The target is a bacterial PhnB-like domain-containing protein.

Target sequence: MTKKIYPCLWFDNNAQEAADFYCSIFKESKILSANPVVVNFELNGTKFMALNGGPKYKHTPASSYVIECENQDEIDHYWETLGQAGRYDKCGWLADKYGVSWQVVPSILGELMSDPDRAPRVTQAFLKMQKFDIETLLKA

Starting minibinder sequence: GPSAFALEQIRQALELDTIEDRLFGLAMLHWGLAKGRRRNPGLRPDVEAVARVFREVAREAAEEDRRRRQ

Predicted structure:
Amino acid sequence: MTKKIYPCLWFDNNAQEAADFYCSIFKESKILSANPVVVNFELNGTKFMALNGGPKYKHTPASSYVIECENQDEIDHYWETLGQAGRYDKCGWLADKYGVSWQVVPSILGELMSDPDRAPRVTQAFLKMQKFDIETLLKA
Amino acid sequence: GPSAFALEQIRQALELDTIEDRLFGLAMLHWGLAKGRRRNPGLRPDVEAVARVFREVAREAAEEDRRRRQ
Repeated sequence: MTKKIYPCLWFDNNAQEAADFYCSIFKESKILSANPVVVNFELNGTKFMALNGGPKYKHTPASSYVIECENQDEIDHYWETLGQAGRYDKCGWLADKYGVSWQVVPSILGELMSDPDRAPRVTQAFLKMQKFDIETLLKA
Repeated sequence: GPSAFALEQIRQALELDTIEDRLFGLAMLHWGLAKGRRRNPGLRPDVEAVARVFREVAREAAEEDRRRRQ
């Protein structure tokens, strides 16, 4: 039996709010348990713990969560909801309003990058993007 | 050695304005090439070259951060 590893996210005092925020965004999500200190929840089958640990620690891009999207609707959804009141960065990176970093990326990128005739133009295109635009990558 | 394609892609990422953007760009370039390597194993030297450059840029970022704090 494989031992489980799951992220624990540090929050000042708003772990419940954050967990509810993420669960409103990810379709297969639920709160598993909660008390004033710890909220356990699932996003797309992956367990997370949110911890009210006080103001000492802040999230940085040193840790990030990758969402592989199948189409533009999924990219738009995660980009726009997770990034609300946060910070948008280049190449699919964003930090949400709690400072947690995400990468919202098209799953087709690997296929495009495997083709040496397309890869240089695909790269040139996405280096100019914040939110990935699949149609632009396909036409690059 | 890395391909001419990878060298140009690296050059483009290094031209981004901020060191953070360069790191985000290099990370995404690496991710894309690493995924593409499953279909095109010839990309392995390219993936390795991007990883090496990423590490160099990250080291430079850390050195600049230390200098500013001192």

All structures and outcomes here come from computed predictions, not from measurements.

## Positions 25 and 40

What follows from changing binder glycine 25 to asparagine and asparagine 40 to methionine? Gly25, in helix 2, grazes target Cys91, Phe126 and Leu127, while loop residue Asn40 hydrogen-bonds to target Ser114's backbone.

Predicted binding is far weaker, and the binder cannot be placed reliably. Crowding at 25 or a lost hydrogen bond could be responsible.

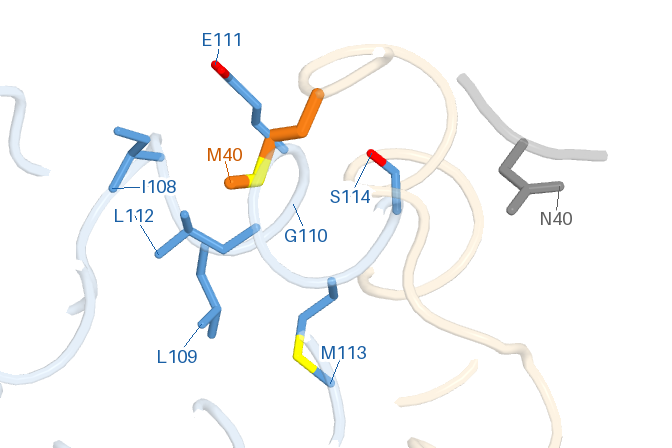
Asparagine 40 to methionine, overlaid on the baseline pose near target Ser114 (old side chain gray, new orange, target blue). Throughout, dashed lines are the polar contacts of just the one model drawn; the discussion ignores those that don't recur across predictions.

## Positions 16 and 20

How does the binder fare with leucine 16 to methionine and glutamate 20 to arginine? Its loop residue Leu16 brushes target Leu127, and Glu20, in helix 2, has no steady partner.

This variant becomes the baseline, with stronger predicted binding. Met16 packs against target Lys90 and Leu127, and Arg20 forms a salt bridge with target Asp89, despite the target's positive Arg87 nearby. Either mutation may contribute.

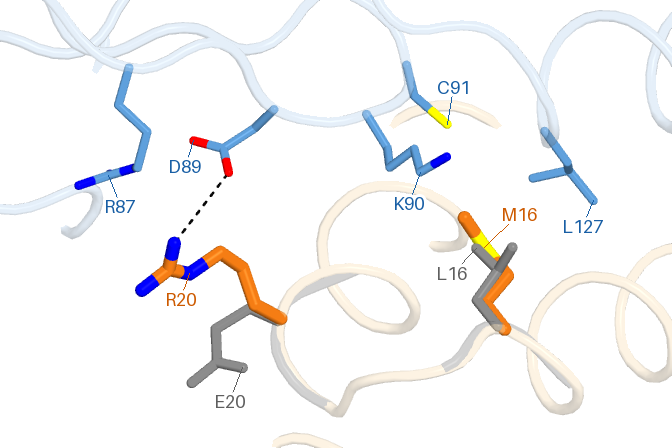
Leucine 16 to methionine and glutamate 20 to arginine, with target Arg87, Asp89, Lys90 and Leu127.

## Position 21

Binder Asp21, in helix 2, rests against target Lys90. What does aspartate 21 to leucine do?

It greatly weakens predicted binding, leaving no dependable pose. A negative side chain probably suits the neighboring lysine better than a hydrophobic one.

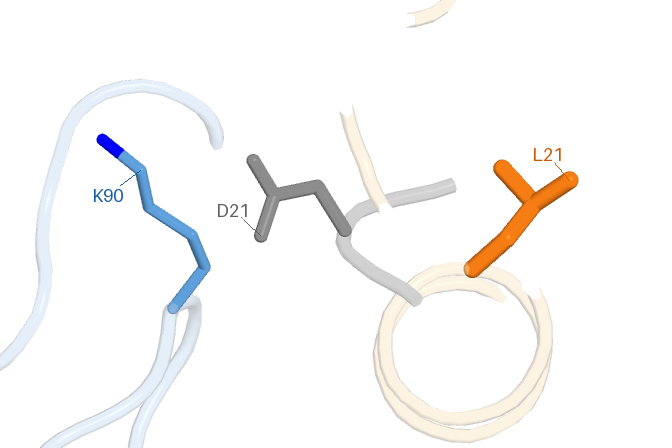
Aspartate 21 to leucine, overlaid on the baseline pose beside target Lys90.

## Position 27

What about alanine 27 to glutamine, where the binder's second helix just reaches target Trp93?

Predicted binding strengthens, and the mutation is kept. Gln27 lies against target Trp93 and hydrogen-bonds to it and to target Gln103, apparently reaching polar groups that alanine cannot engage.

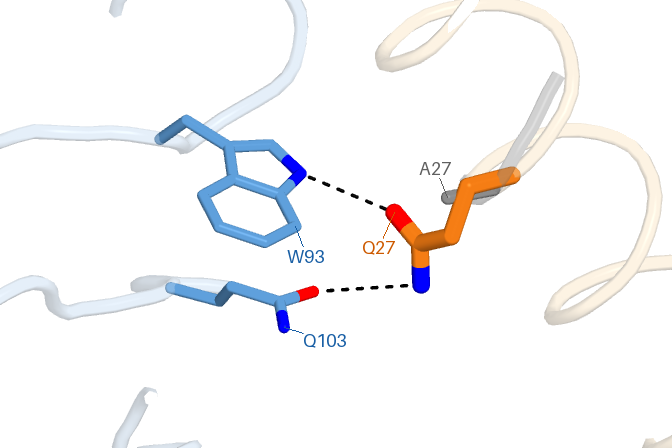
Alanine 27 to glutamine, with target Trp93 and Gln103.

## Positions 5 and 12

In binder helix 1, Phe5 touches target Pro120 and Gln12 touches target Gln124. What comes of phenylalanine 5 to leucine with glutamine 12 to serine?

Both join the baseline, as predicted binding is stronger. Leu5 meets target Pro116 as well as Pro120, and Ser12 hydrogen-bonds to target Gln124. Either a better fit against the prolines or the new bond could explain this.

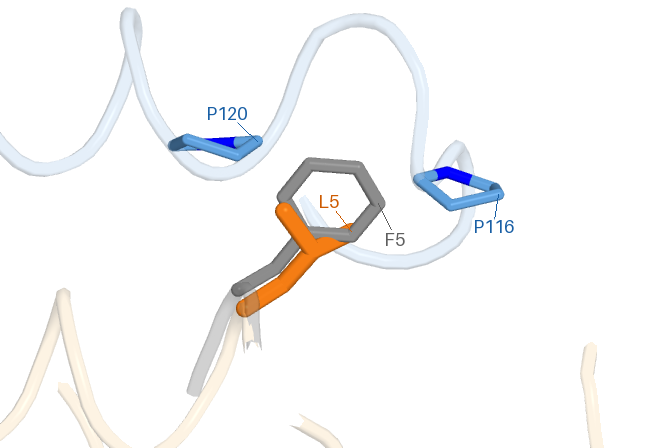
Phenylalanine 5 to leucine, with target Pro116 and Pro120.

## Positions 27 and 39

What if helix 2 takes glutamine 27 to histidine and arginine 39 to methionine? Binder Gln27 bonds to target Trp93 and Gln103, while Arg39 lies against target Glu111 and Ser114, salt-bridging the former.

Predicted binding is about the same, so the baseline stays. His27 retains the packing and the bond to Gln103, and Met39 keeps both neighbors. The lost hydrogen bond and salt bridge seem dispensable here.

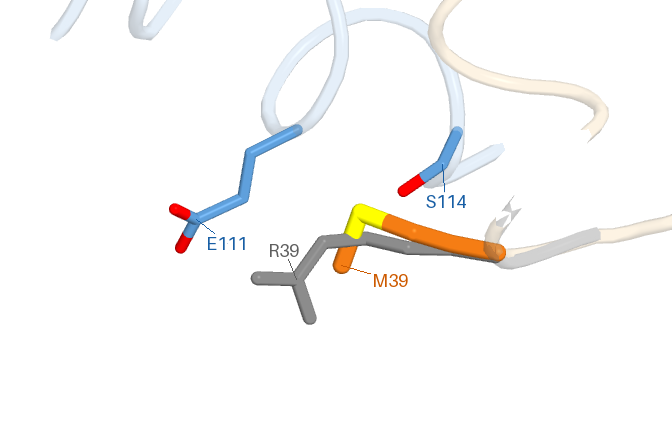
Arginine 39 to methionine, with target Glu111 and Ser114.

## Positions 5 and 25

Binder Leu5 contacts target Pro116 and Pro120, and Gly25 skims target Cys91, Phe126 and Leu127. How do leucine 5 to isoleucine and glycine 25 to glutamate turn out?

The variant has much weaker predicted binding and no trustworthy placement. Forcing a charge against a nonpolar patch is a plausible cause, though isoleucine may share the blame.

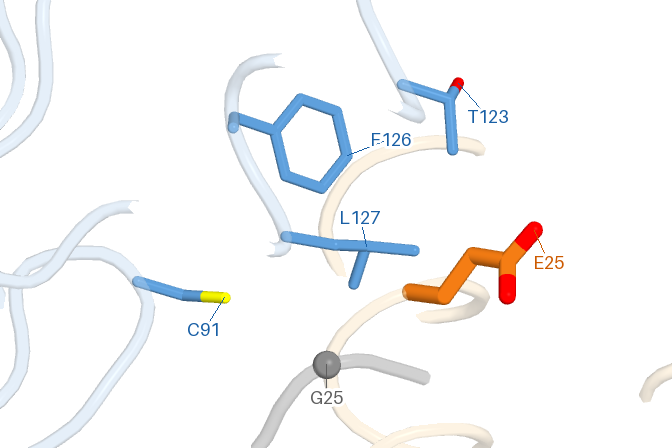
Glycine 25 to glutamate, with target Cys91, Phe126 and Leu127.

## Positions 9 and 20

What happens with glutamine 9 to isoleucine and arginine 20 to glutamate? Binder Gln9, in helix 1, touches target Pro120 and hydrogen-bonds to target Thr123 and the Ala119 backbone. Arg20 pairs with target Asp89.

Predicted binding hardly moves, and neither mutation is kept. Ile9 packs against Thr123, Glu20 has no lasting contact, and binder Leu29 gains target Phe126. The added packing may offset the lost polar contacts.

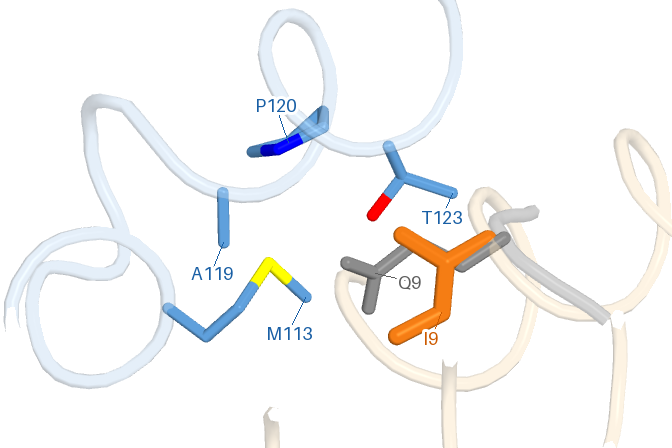
Glutamine 9 to isoleucine, with target Ala119, Pro120 and Thr123.

## Positions 21 and 29

In binder helix 2, Asp21 meets target Lys90, while Leu29 lightly touches target Met113, Thr123 and Phe126. Where do aspartate 21 to glutamine and leucine 29 to threonine lead?

They lead to far weaker predicted binding, without a reliable pose. Both replacements of Asp21 remove its charge, suggesting that it matters, although threonine's effect cannot be separated.

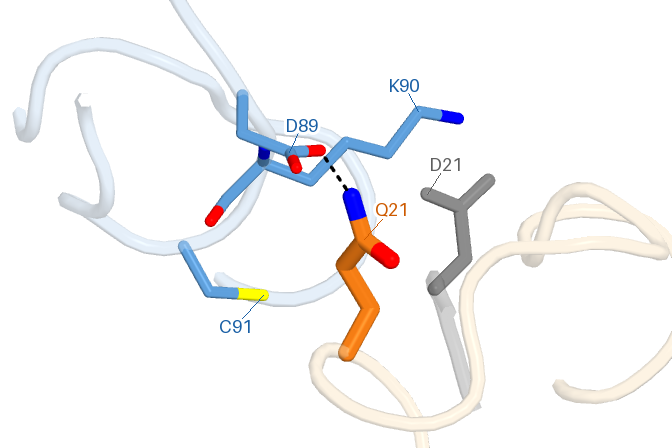
Aspartate 21 to glutamine, with target Asp89, Lys90 and Cys91.

## Position 12

Binder Ser12 hydrogen-bonds to target Gln124. What does reverting serine 12 to glutamine do?

Predicted binding is essentially unchanged, and serine stays. Gln12 packs against Gln124 instead, and binder Gln9 loses target Pro120. The earlier gain at positions 5 and 12 therefore probably comes from Leu5.

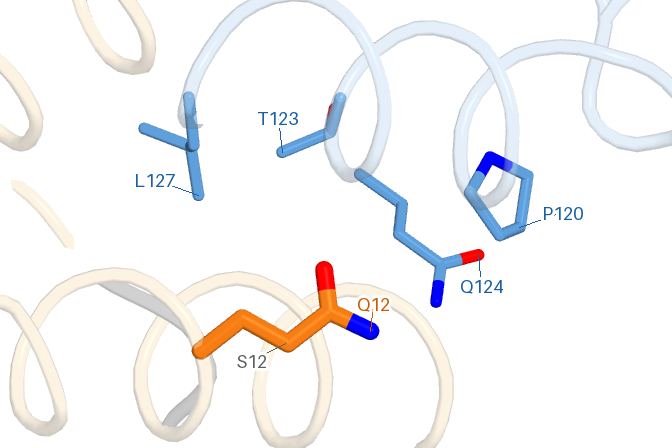
Serine 12 to glutamine, with target Gln124 and its neighbors.

## Positions 16 and 33

How do methionine 16 to phenylalanine and leucine 33 to tryptophan compare with the baseline? Binder Met16 contacts target Lys90 and Leu127, and Leu33, in helix 2, sits against target Met113.

Predicted binding weakens sharply. Phe16 adds target Cys91, but Trp33 scarcely reaches Met113. Binder Arg39 trades target Ser114 for Gly110, and binder Asp21 nears the like-charged target Asp89. The bulky rings may shift the binder unfavorably.

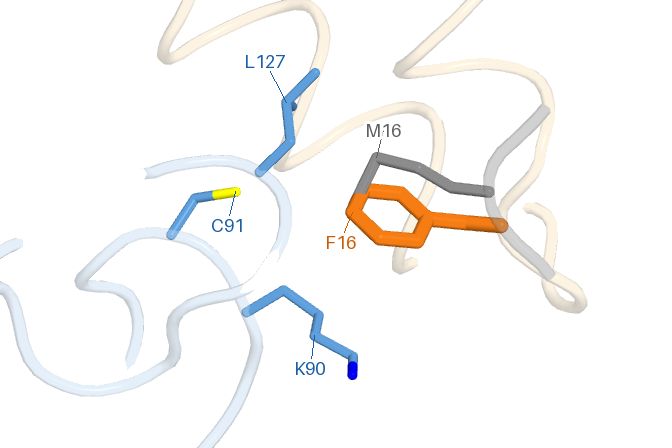
Methionine 16 to phenylalanine, with target Lys90, Cys91 and Leu127.

## Positions 9 and 16

Binder Gln9 bonds to target Ala119 and Thr123, and Met16 spans target Lys90 and Leu127. What results from glutamine 9 to tryptophan with methionine 16 to glutamate?

Binding is predicted to be far weaker. Trp9 keeps the packing without the hydrogen bonds, and Glu16 salt-bridges Lys90. Binder positions 13 and 16 both lose Leu127, while Asp21 approaches target Asp89. These costs seemingly outweigh the new bridge.

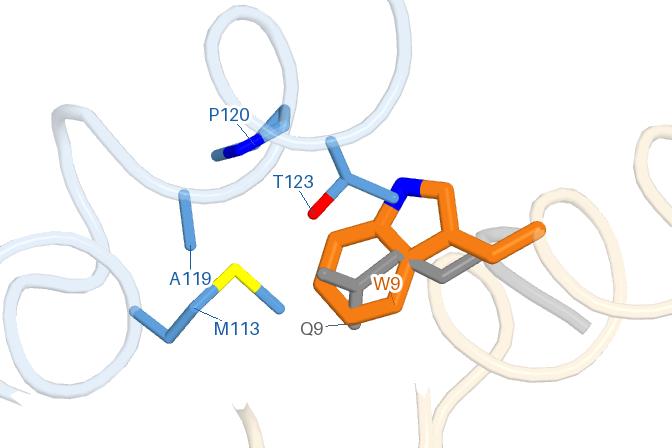
Glutamine 9 to tryptophan, with target Ala119, Pro120 and Thr123.

## Positions 25 and 28

What of glycine 25 to valine and methionine 28 to isoleucine, both in helix 2? Binder Gly25 only grazes the target, whereas Met28 nestles among target Cys91, Val105, Leu109, Phe126 and Phe132.

Predicted binding is weaker. Val25 touches target Lys90, Cys91 and Leu127, but Ile28 retains only Cys91 and Phe126, and binder Gln9 and Ala13 lose contacts. Isoleucine may lack the reach, or valine may prop the helix away.

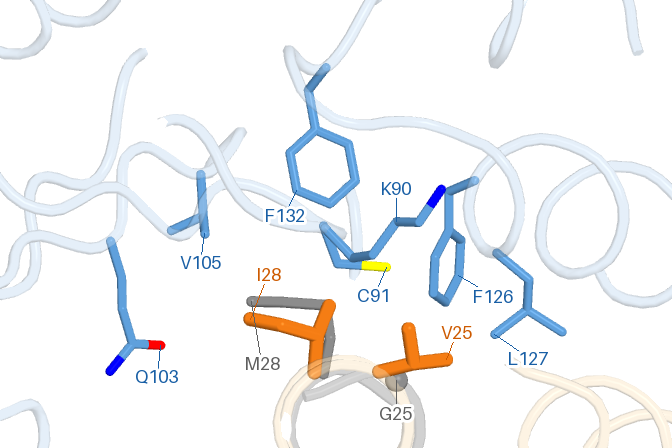
Glycine 25 to valine and methionine 28 to isoleucine, with target Cys91, Val105, Phe126 and Leu127.

## Positions 5 and 29

Binder Leu5 covers target Pro116 and Pro120, and Leu29 brushes target Met113, Thr123 and Phe126. What do leucine 5 to alanine and leucine 29 to isoleucine bring?

Stronger predicted binding makes this the baseline. Ile29 packs against Thr123 and Phe126, while Ala5 keeps Pro120. Binder Glu8 gains Pro120 and takes over Ser12's bond to target Gln124, and Ala13 loosens from target Leu127. Together, the mutations may let the helices settle more favorably.

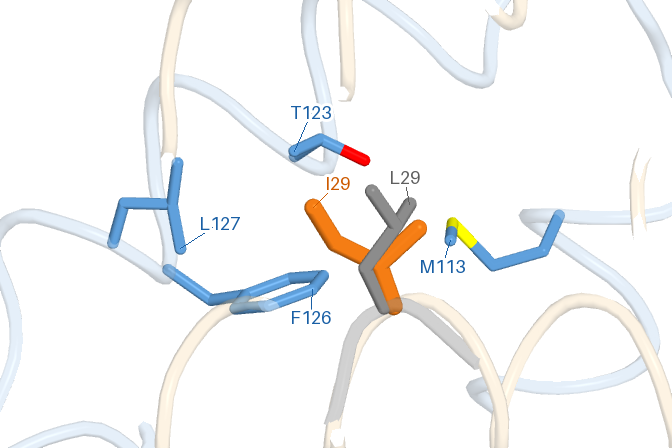
Leucine 29 to isoleucine, with target Met113, Thr123 and Phe126.

## Positions 13 and 24

How does the binder respond to alanine 13 to tryptophan and phenylalanine 24 to leucine? Ala13, in helix 1, skims target Leu127, and Phe24, in helix 2, lies against target Pro61, Asp89 and Trp93.

Predicted binding becomes much weaker, and no convincing pose emerges. Tryptophan may not fit, or leucine may poorly replace the aromatic ring.

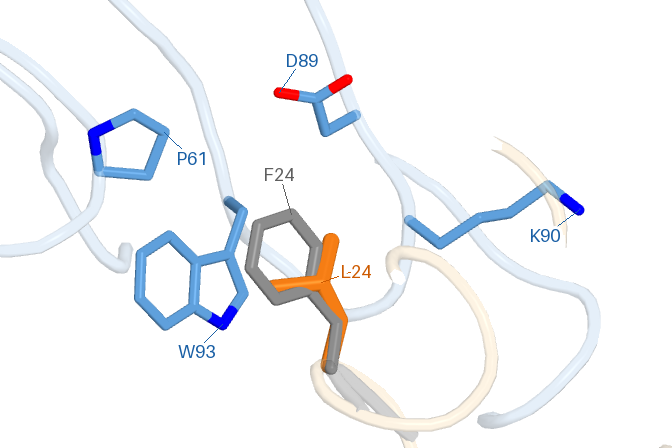
Phenylalanine 24 to leucine, with target Pro61, Asp89 and Trp93.

## Positions 20 and 27

Binder Arg20 pairs with target Asp89, and Gln27 bonds to target Trp93 and Gln103. What is the effect of arginine 20 to glutamate with glutamine 27 to alanine?

The pair weakens predicted binding, and neither new residue holds a steady contact. Losing Gln27 probably matters more, since that residue helps on its own and Glu20 is tolerated alongside Ile9.

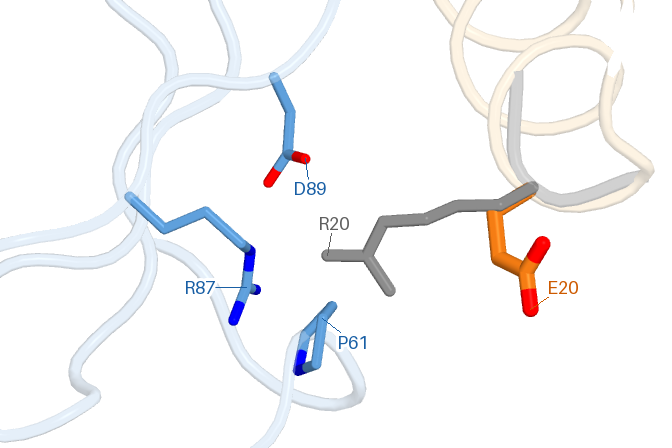
Arginine 20 to glutamate, with target Arg87 and Asp89.

## What the predictions favor

The best design carries Ala5, Ser12, Met16, Arg20, Gln27 and Ile29. Its interface is confidently modelled, and its predicted binding is far stronger than the starting design's.

Final sequence: GPSAAALEQIRSALEMDTIRDRLFGLQMIHWGLAKGRRRNPGLRPDVEAVARVFREVAREAAEEDRRRRQ

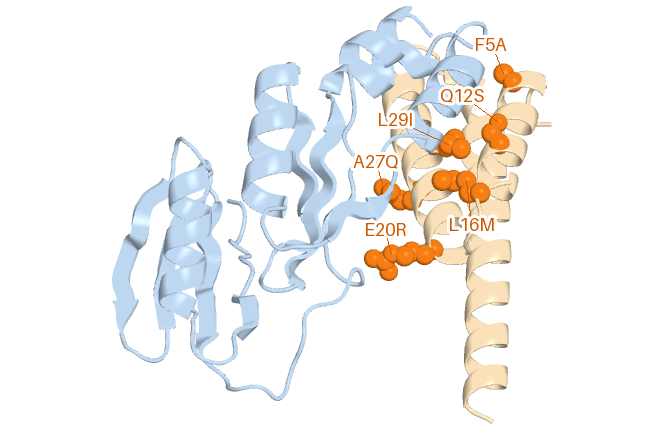
The final complex, with the target pale blue, the binder pale orange and the mutated side chains as orange spheres.

The predictions favor a hydrophobic center on binder helix 2: aromatic Phe24 against target Trp93, long, flexible Met28 reaching target Val105 and Phe132, and Ile29 against target Phe126. Around it, binder Met16 covers target Leu127, Trp31 meets target Leu109, and Leu33 meets target Met113.

The favored polar residues on the binder are Asp21 beside target Lys90 and a hydrogen-bonding side chain at 27 facing target Gln103. Position 5 suits a modest nonpolar residue, while 9, 12, 20 and 39 tolerate some change.

Replacing binder Asp21 is the clearest thing to avoid. Paired mutations also argue, less directly, against enlarging Gly25, trimming Phe24 or Met28, charging position 16, and placing bulky rings at 9, 13, 16 or 33.